Side-chain recognition between a nanobody and an Aminobacterium cofactor biosynthesis protein

The starting design was a nanobody (VHH) modelled against the dinitrogenase iron-molybdenum cofactor biosynthesis protein of Aminobacterium.

Starting design: QVQLQESGGGLVQAGGSLRLSCAASGSISSKYDMTWYRQAPGKQREWVATMLFKGQPVYASSVEGRFTLSRDNAKNTVYLQMNSLKPEDTAVYYCNLEQRLTEYWGQGTQVTVSS

Target, possibly a single domain of the protein: MRIAAAVNEPSLTSSIAERFARAPYFVILDEEGTLLETIQNPLLEQGHGAGGAAARLLSKYNIDIVIVPHVGPNAENALKLAGIKYIKAEGLTLKEALIRVKELS

The two are predicted to dock like this:
């Protein structure tokens, strides 16, 4: 299972970023919490449609679930179209959010 | 359980270089990530660089281009080569290892950069 997360830094101790499309990094992890890849967000300067664009970016990485703080309608729709599930984790660390993902499996 | 030992800190003049080491021992998984953090007096701990499991290093913008992270898998050791050091790099540098959702921390090594 490949898990993506919107984070402020590539570490389990990182906070989940406050906004999905404005996260400095997206990380890809396995179920054991191992960081497999990092993506420096190329969309930070994009104004309109950033949530949908972030979901489409992630669709290229075979993501099963994405950890986000919250999600707007455009991002939610784009994630559904990409077949990517999401979990809301506003206020959590990546570690806490990943534990929650494992509990829902 | 995992133990981490940092070494290589010291006093260096601005523009100089130091190489930090973090050696991991104990029950080490085949999958782990190692991270350097630093903390200056009166400041919050700052992320510096992470060596991902697959061997990709990632750096904070404040150190990118000056610091280089490498790993010796046989020794379970990461190295942080710090070049072009500045007084603002002065801090205690902490090594962190993450495996199986568990974090391990070293005791830290002092780096002091004089002008």
């Amino acid at each position: 299972m490949r898990i993506a997360a919107a984070v402020n830094e590539p570490s389990l101790t990182s906070s989940i970023a406050e906004r999905f499309a404005r996260a400095p990094y997206f990380v890809i992890l396995d179920e054991e919490g191992t960081l497999l890849e990092t993506i420096q967000n190329p969309l930070l300067e994009q104004g309109h449609g950033a949530g949908g664009a972030a979901a489409r970016l992630l669709s290229k990485y075979n993501i099963d679930i994405v950890i986000v703080p919250h999600v707007g309608p455009n991002a939610e729709n784009a994630l559904k179209l990409a077949g990517i599930k999401y979990i809301k984790a506003e206020g959590l660390t990546l570690k806490e959010a990943l534990i929650r993902v494992k509990e829902l499996s | 359980q995992v133990q981490l030992q940092e070494s290589g800190g010291g006093l260096v003049q601005a523009g100089g270089s130091l190489r930090l080491s973090c050696a991991a021992s104990g029950s080490i998984s085949s999958k782990y990530d190692m991270t350097w953090y630093r903390q200056a007096p009166g400041k919050q701990r700052e992320w510096v660089a992470t060596m991902l499991f697959k061997g990709q290093p990632v750096y904070a913008s404040s150190v990118e281009g000056r610091f280089t992270l490498s790993r010796d898998n046989a020794k379970n050791t990461v190295y942080l080569q710090m070049n072009s050091l500045k007084p603002e790099d002065t801090a205690v540098y902490y090594c962190n290892l993450e495996q199986r959702l568990t974090e391990y921390w070293g005791q830290g090594t002092q780096v002091t950069v004089s002008s």

All structures and outcomes described here were computed, and remain plausible predictions untested by measurement. Residues are numbered sequentially along each chain, without an antibody numbering scheme.

The nanobody lay mainly across two stretches of the target. The first, the loop from Glu9 to Thr13, formed hydrogen bonds with binder Tyr37, Thr50 and Glu98 and rested against binder Trp47, Val58 and Glu103. The second, from Asp30 to Thr38, formed salt bridges with binder Lys31 and Arg100 and also met binder Asp33, Leu52 and Phe53. In CDR3, Leu101 reached the target's helical residues Lys95 and Leu98. Each trial made one replacement in the best binder so far, called the parent sequence, and was judged against it.

Trial 1. L101E, in CDR3, was predicted to be severely damaging. Leucine had lain against target Leu12, Glu32 and Leu98, with its backbone hydrogen-bonded to target Lys95, whereas the variant could not be placed reliably. A carboxylate was probably ill suited to a site bordered by two leucines and another acid.

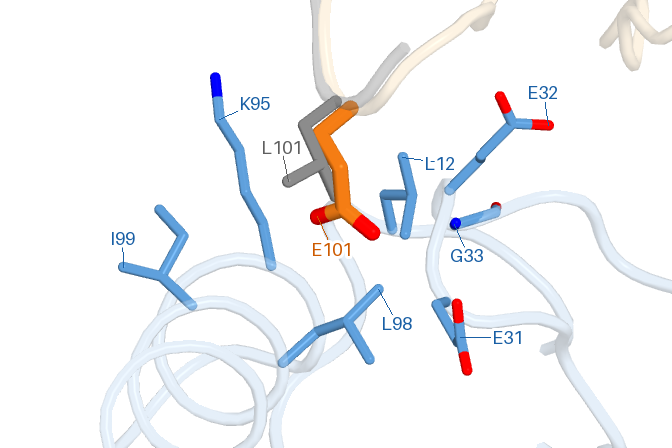
L101E laid onto the parent's pose near target Leu12, Glu32, Lys95 and Leu98, with the old side chain gray, the new one orange and target residues blue. Here and below, any dashes link polar atoms that lie close in one sampled model; the text counts only contacts that most of the models share.

Trial 2. V58Q, in CDR2, was predicted to be tolerated, but brought no gain and was not kept. Valine had touched target Pro10 and Thr38; glutamine met target Glu37 and hydrogen-bonded to the Thr38 backbone. The nanobody shifted, its Arg45 gaining a salt bridge to target Glu9 while its Lys31 lost those to target Asp30 and Glu32. Gains and losses apparently balanced.

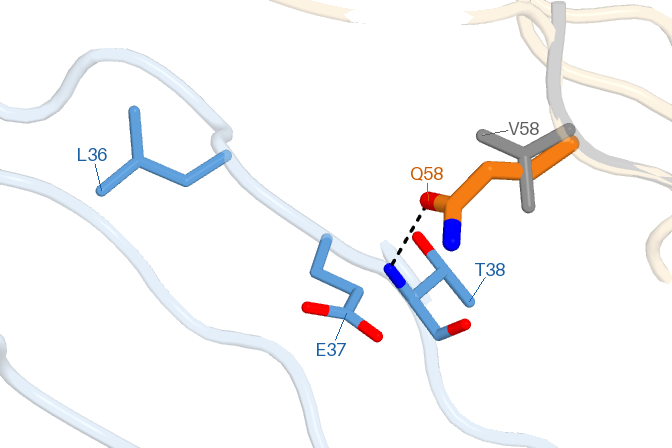
V58Q beside target Leu36, Glu37 and Thr38, with the parent laid onto the new pose.

Trial 3. V58I came out far behind in the prediction. Valine's fit against target Pro10 and Thr38 gave way to a complex with no dependable arrangement. Since the longer glutamine had been tolerated, size alone was an unlikely cause; extra bulk on a stiff, β-branched side chain may have been harder to accommodate.

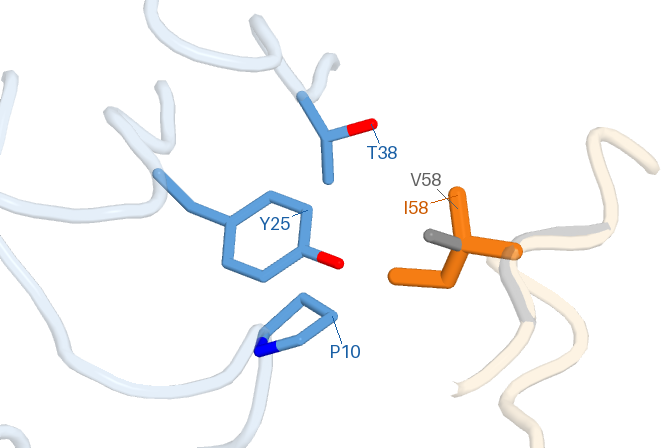
V58I laid onto the parent's pose, with target Pro10, Tyr25 and Thr38.

Trial 4. T50F, also in CDR2, was predicted to be highly damaging. Threonine had hydrogen-bonded to the backbone of target Pro10, and the variant found no convincing position on the target. Phenylalanine removed the hydroxyl and presumably crowded a place where the two proteins approached closely.

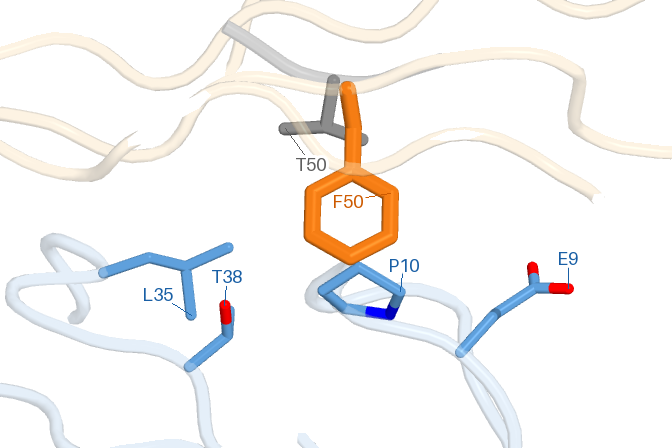
T50F laid onto the parent's pose, with target Glu9, Pro10, Leu35 and Thr38.

Trial 5. D33N, in CDR1, came out ahead in the prediction and entered the parent sequence. Aspartate had touched target Leu35 and hydrogen-bonded to its backbone; asparagine retained only the packing in this model. Binder Phe53 gained contact with target Leu36, while binder Glu98 lost its bond to target Ser11. These contacts did not clearly explain the gain, but a neutral amide may have eased repulsion from target Asp30 and Glu32 while preserving size and polarity.

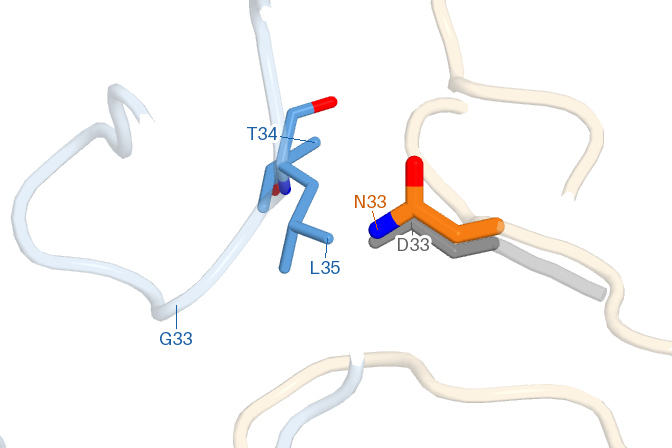
D33N beside target Gly33, Thr34 and Leu35.

Trial 6. L101I fell behind the new parent sequence in the prediction. The backbone bond to target Lys95 survived, but the side chain left target Leu12 and Leu98 for Lys95 and Ile99. Branching next to the backbone may have made this part of CDR3 sit less comfortably.

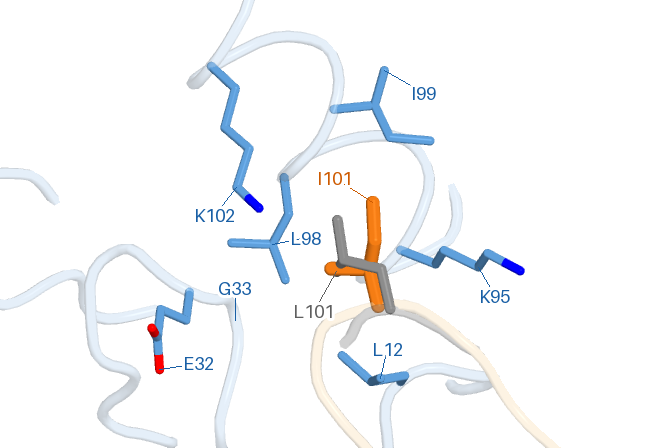
L101I among target Leu12, Lys95, Leu98 and Ile99.

Trial 7. N33R was predicted to be strongly damaging. Asparagine had rested on target Leu35, whereas the arginine variant had no well-defined placement. Although a positive charge might seem suited to the acidic target loop nearby, arginine was probably too long for this position.

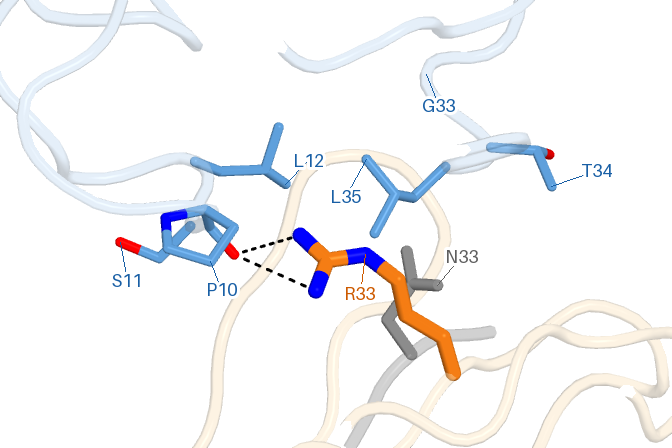
N33R with target Pro10 to Leu12 and Gly33 to Leu35.

Trial 8. With L101W, the design came out far behind in the prediction. Tryptophan kept the contacts with target Lys95 and Leu98, hydrogen-bonded to the backbone of target Glu32 and spread over Gly33 and Lys102, but no longer reached Leu12. The broader contact did not help, perhaps because the ring was too large to let CDR3 settle closely.

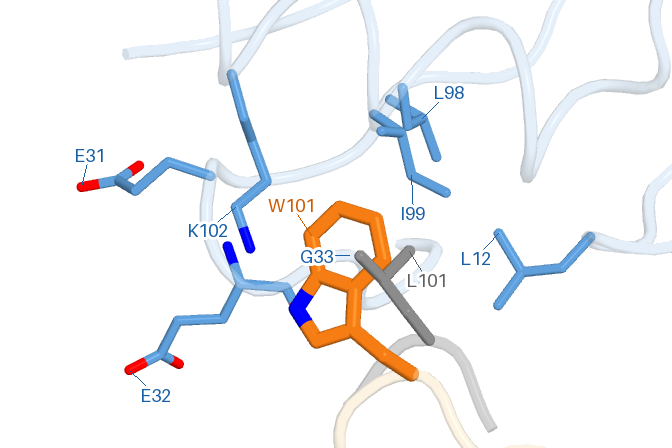
L101W among target Leu12, Glu32, Gly33, Leu98 and Lys102.

Trial 9. E103M, in CDR3, was predicted to be advantageous and was carried forward with D33N. In the parent sequence, glutamate had touched target Thr13 and formed a salt bridge with Lys95. Methionine gave up the bridge and covered both target Leu12 and Thr13. Hydrogen bonds also appeared from binder Tyr37 to target Glu9 and from binder Thr50 to the target Pro10 backbone. A flexible nonpolar side chain seemed to seat this target loop better than the ion pair had.

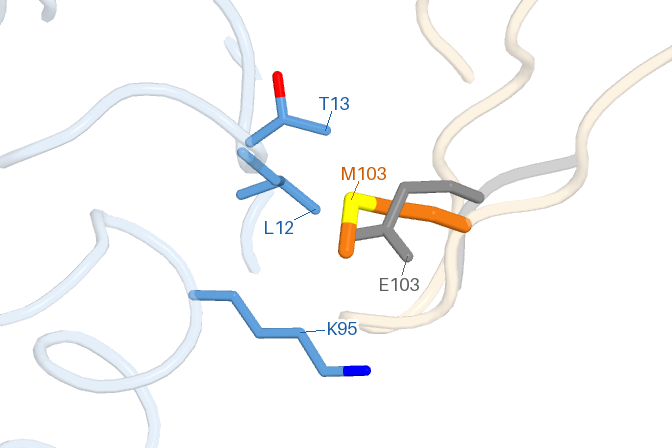
E103M beside target Leu12, Thr13 and Lys95.

Trial 10. N33M ended far behind in the prediction. Methionine touched target Leu35 as asparagine had, but the two hydrogen bonds just gained disappeared, along with the contact between binder Phe53 and target Leu36. The longer, nonpolar side chain probably disturbed the fit beyond its own site.

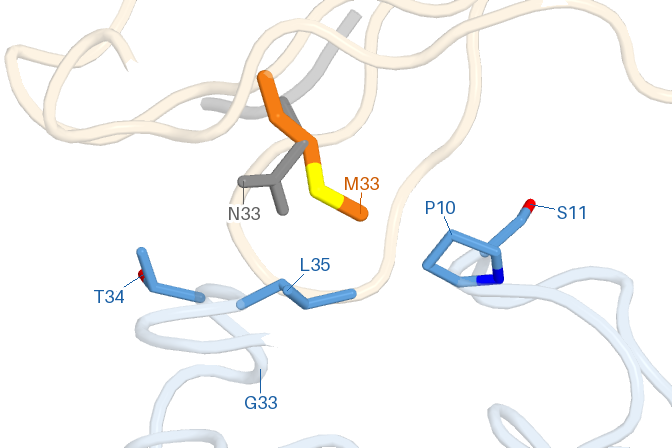
N33M with target Pro10, Ser11 and Gly33 to Leu35.

Trial 11. L101F was predicted to be very damaging. Like leucine in the parent sequence, phenylalanine met target Gly33, Leu98 and Lys102, but it exchanged target Leu12 for the acidic Glu31 and Glu32. Binder Tyr37 also lost its bond to target Glu9. As with tryptophan, the ring appeared unable to fit the space beside target Leu12.

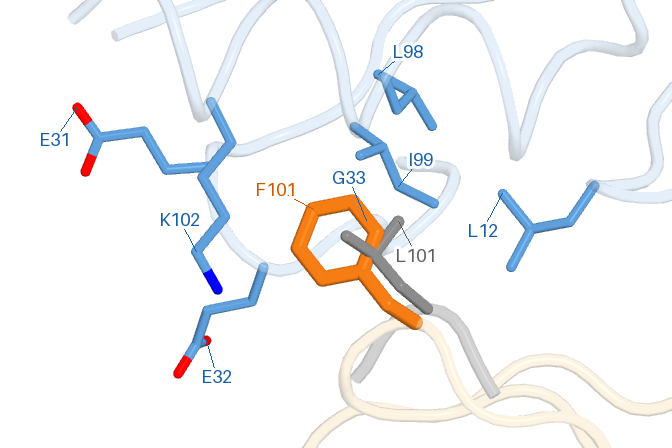
L101F among target Leu12, Glu31, Glu32, Leu98 and Lys102.

Trial 12. The prediction put N33L far behind the parent sequence. Asparagine had lain against target Leu35, but with leucine no trustworthy complex emerged. Because the two side chains are similar in shape, the result suggested that binder position 33 needed polarity as well as compactness.

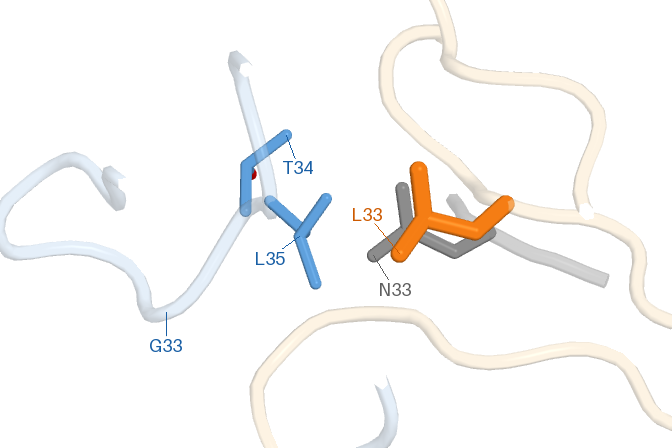
N33L beside target Gly33, Thr34 and Leu35.

Trial 13. T35W, in CDR1, was predicted to be damaging. Threonine had only grazed target Pro10 and Ser11, whereas tryptophan hydrogen-bonded to the Pro10 backbone and pressed on target Ser11 and Leu35. However, binder Lys31 lost its salt bridges to target Asp30 and Glu32, and binder Asn33 left target Leu35. The ring probably made its contacts by displacing the rest of CDR1.

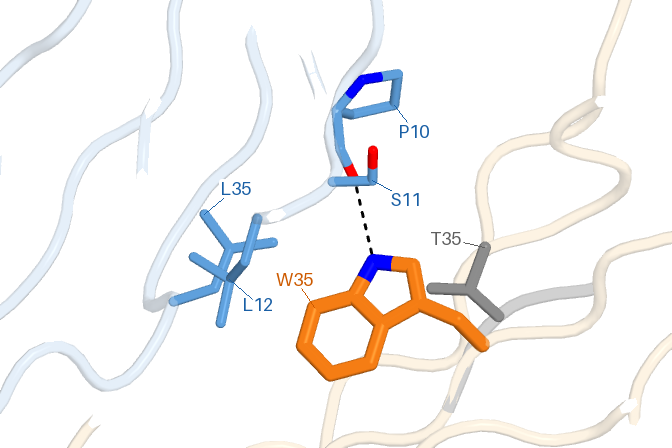
T35W with target Pro10, Ser11, Leu12 and Leu35.

Trial 14. Y59G, in CDR2, came out level in the prediction and was not adopted. Tyrosine and glycine alike made only marginal contact with target Tyr25, so the binder's ring seemed to contribute little to recognition.

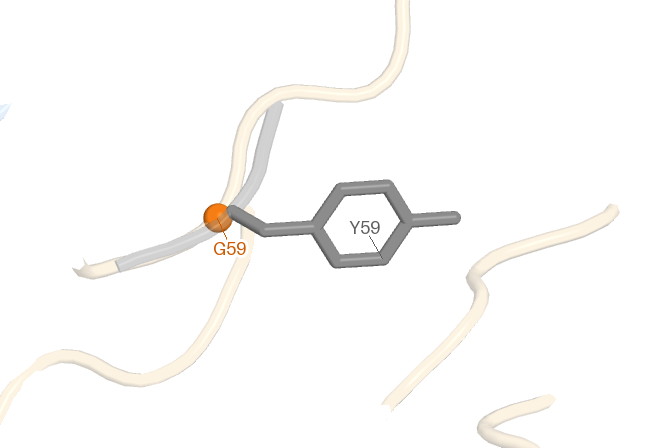
Y59G, with no target residue near enough to be drawn.

Trial 15. T102P, in CDR3, was predicted to be severely damaging. Neither residue made lasting contact with the target. Binder Arg100 gained a salt bridge to target Glu32, but binder Lys31 lost its bridges and binder Asn33 parted from target Leu35. Proline restricts the backbone and lacks an amide hydrogen, so it may have reshaped CDR3 and indirectly unseated CDR1.

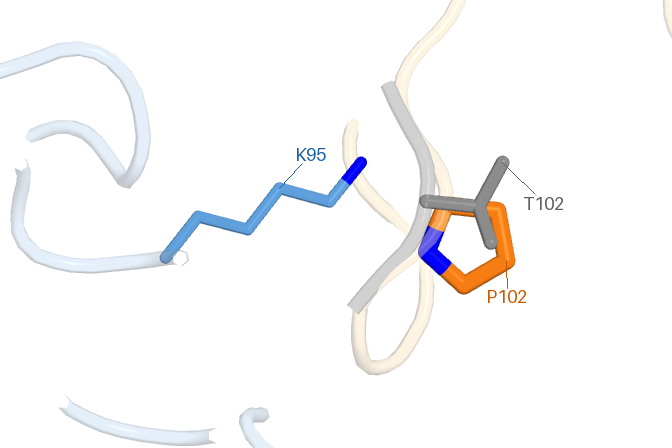
T102P with target Lys95.

Trial 16. T35V came out ahead in the prediction and joined D33N and E103M in the parent sequence. Where threonine had merely brushed the target loop, valine packed against its Ser11. Binder Thr50 gained packing with target Pro10, and the backbones of binder Leu101 and target Glu32 formed a hydrogen bond. Exchanging a hydroxyl for a methyl group probably improved the fit without the bulk of tryptophan.

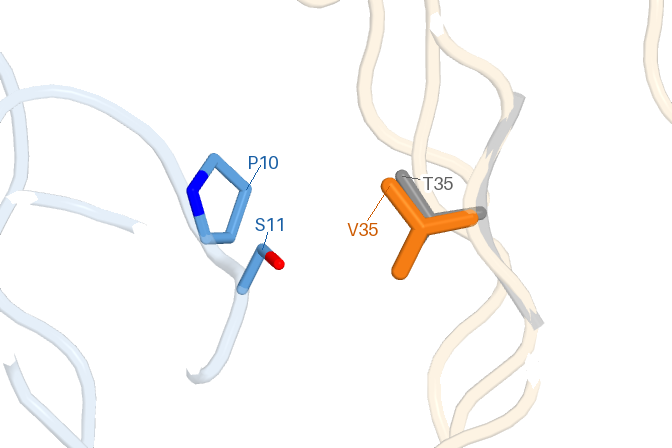
T35V beside target Pro10 and Ser11.

Trial 17. T50D was predicted to be highly damaging. Threonine's packing and hydrogen bond at target Pro10 gave way to glancing contacts with target Pro10, Leu35 and Thr38, and binder Val35, Tyr37 and Val58 also lost contacts with the Pro10 loop. A charged aspartate cannot donate a hydrogen bond to a backbone carbonyl. Together with T50F, this suggested a need for a small, neutral donor.

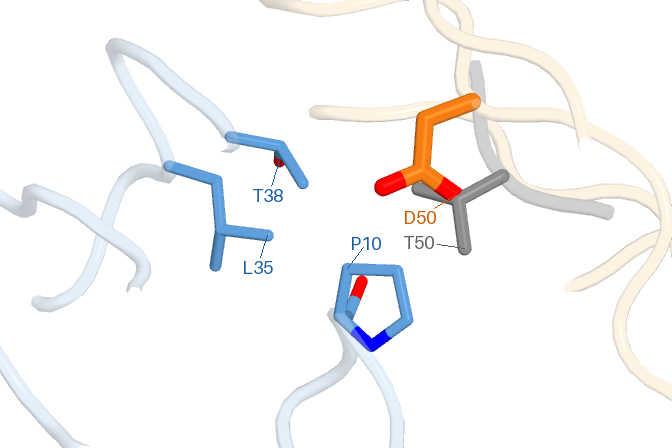
T50D with target Pro10, Leu35 and Thr38.

Trial 18. E98L, in CDR3, fell far behind in the prediction. Glutamate had hydrogen-bonded to target Ser11 and the Leu12 backbone; leucine offered only packing, against target Leu12 and Leu35. CDR2 gained contacts at target Leu35 and Leu36, but binder Val35 and Tyr37 lost their packing with target Ser11. The carboxylate seemed to anchor that loop in a way nonpolar contact could not.

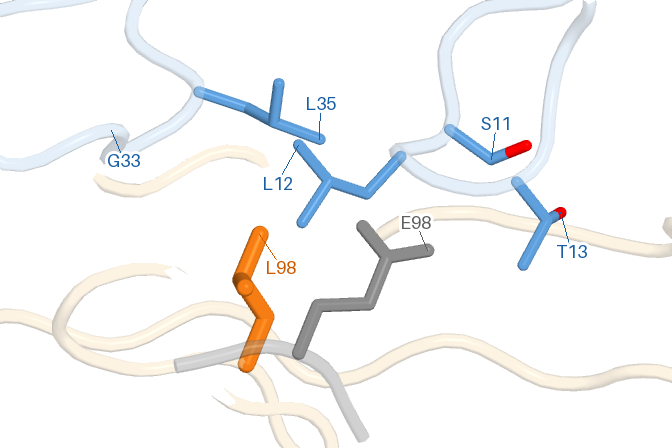
E98L among target Ser11, Leu12, Thr13 and Leu35.

Trial 19. L101G was predicted to be tolerated, and the parent sequence stayed unchanged. Glycine gave up leucine's packing with target Glu32 and Leu98, but kept the backbone bonds to target Glu32 and Lys95 and added one to Gly33. Binder Lys31 and Asn33 lost contacts. A close backbone approach apparently compensated for these losses, implying that leucine's side chain was acceptable but dispensable.

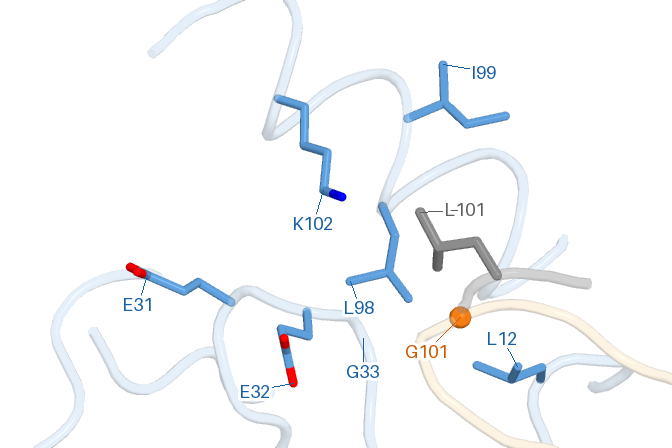
L101G among target Leu12, Glu32, Gly33 and Leu98.

The best design overall was D33N+T35V+E103M, which came out far ahead of the starting design in the prediction and had a confidently modelled interface.

Final design: QVQLQESGGGLVQAGGSLRLSCAASGSISSKYNMVWYRQAPGKQREWVATMLFKGQPVYASSVEGRFTLSRDNAKNTVYLQMNSLKPEDTAVYYCNLEQRLTMYWGQGTQVTVSS

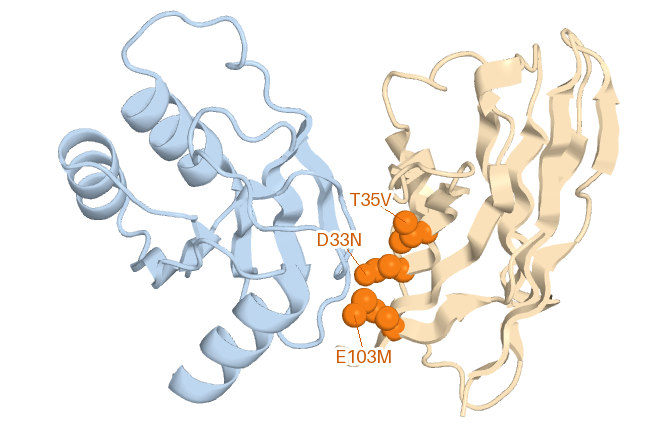
The whole final complex, with the target pale blue, the binder pale orange and the side chains of D33N+T35V+E103M as orange spheres.

The predictions favored a binder that held the target's Glu9 to Thr13 loop with hydrogen bonds surrounded by close packing. On the binder, this meant a small donor, threonine, at position 50, a glutamate at 98, a compact nonpolar valine at 35 and a flexible nonpolar methionine at 103. Framework Tyr37, Trp47 and Trp105 engaged the same loop, although they were never varied.

Along target Asp30 to Thr38, the predictions favored a small, neutral, polar residue at binder position 33, where asparagine bonded to the backbone of target Gly33 and Leu35 in the final model. Binder Lys31, Leu52 and Phe53, also unvaried, supplied a salt bridge and packing. Binder position 101 accepted leucine or glycine, with its backbone bonded to target Glu32 and Lys95, and position 58 accepted valine or, with a shifted pose, glutamine.

The binder replacements to avoid, by these predictions, were long or nonpolar side chains at 33, tryptophan at 35, phenylalanine or aspartate at 50, isoleucine at 58, leucine at 98, glutamate, isoleucine or aromatic rings at 101, and proline at 102. Every gain came from changing polarity or charge at roughly constant size, whereas added rings came out behind even when they made new contacts.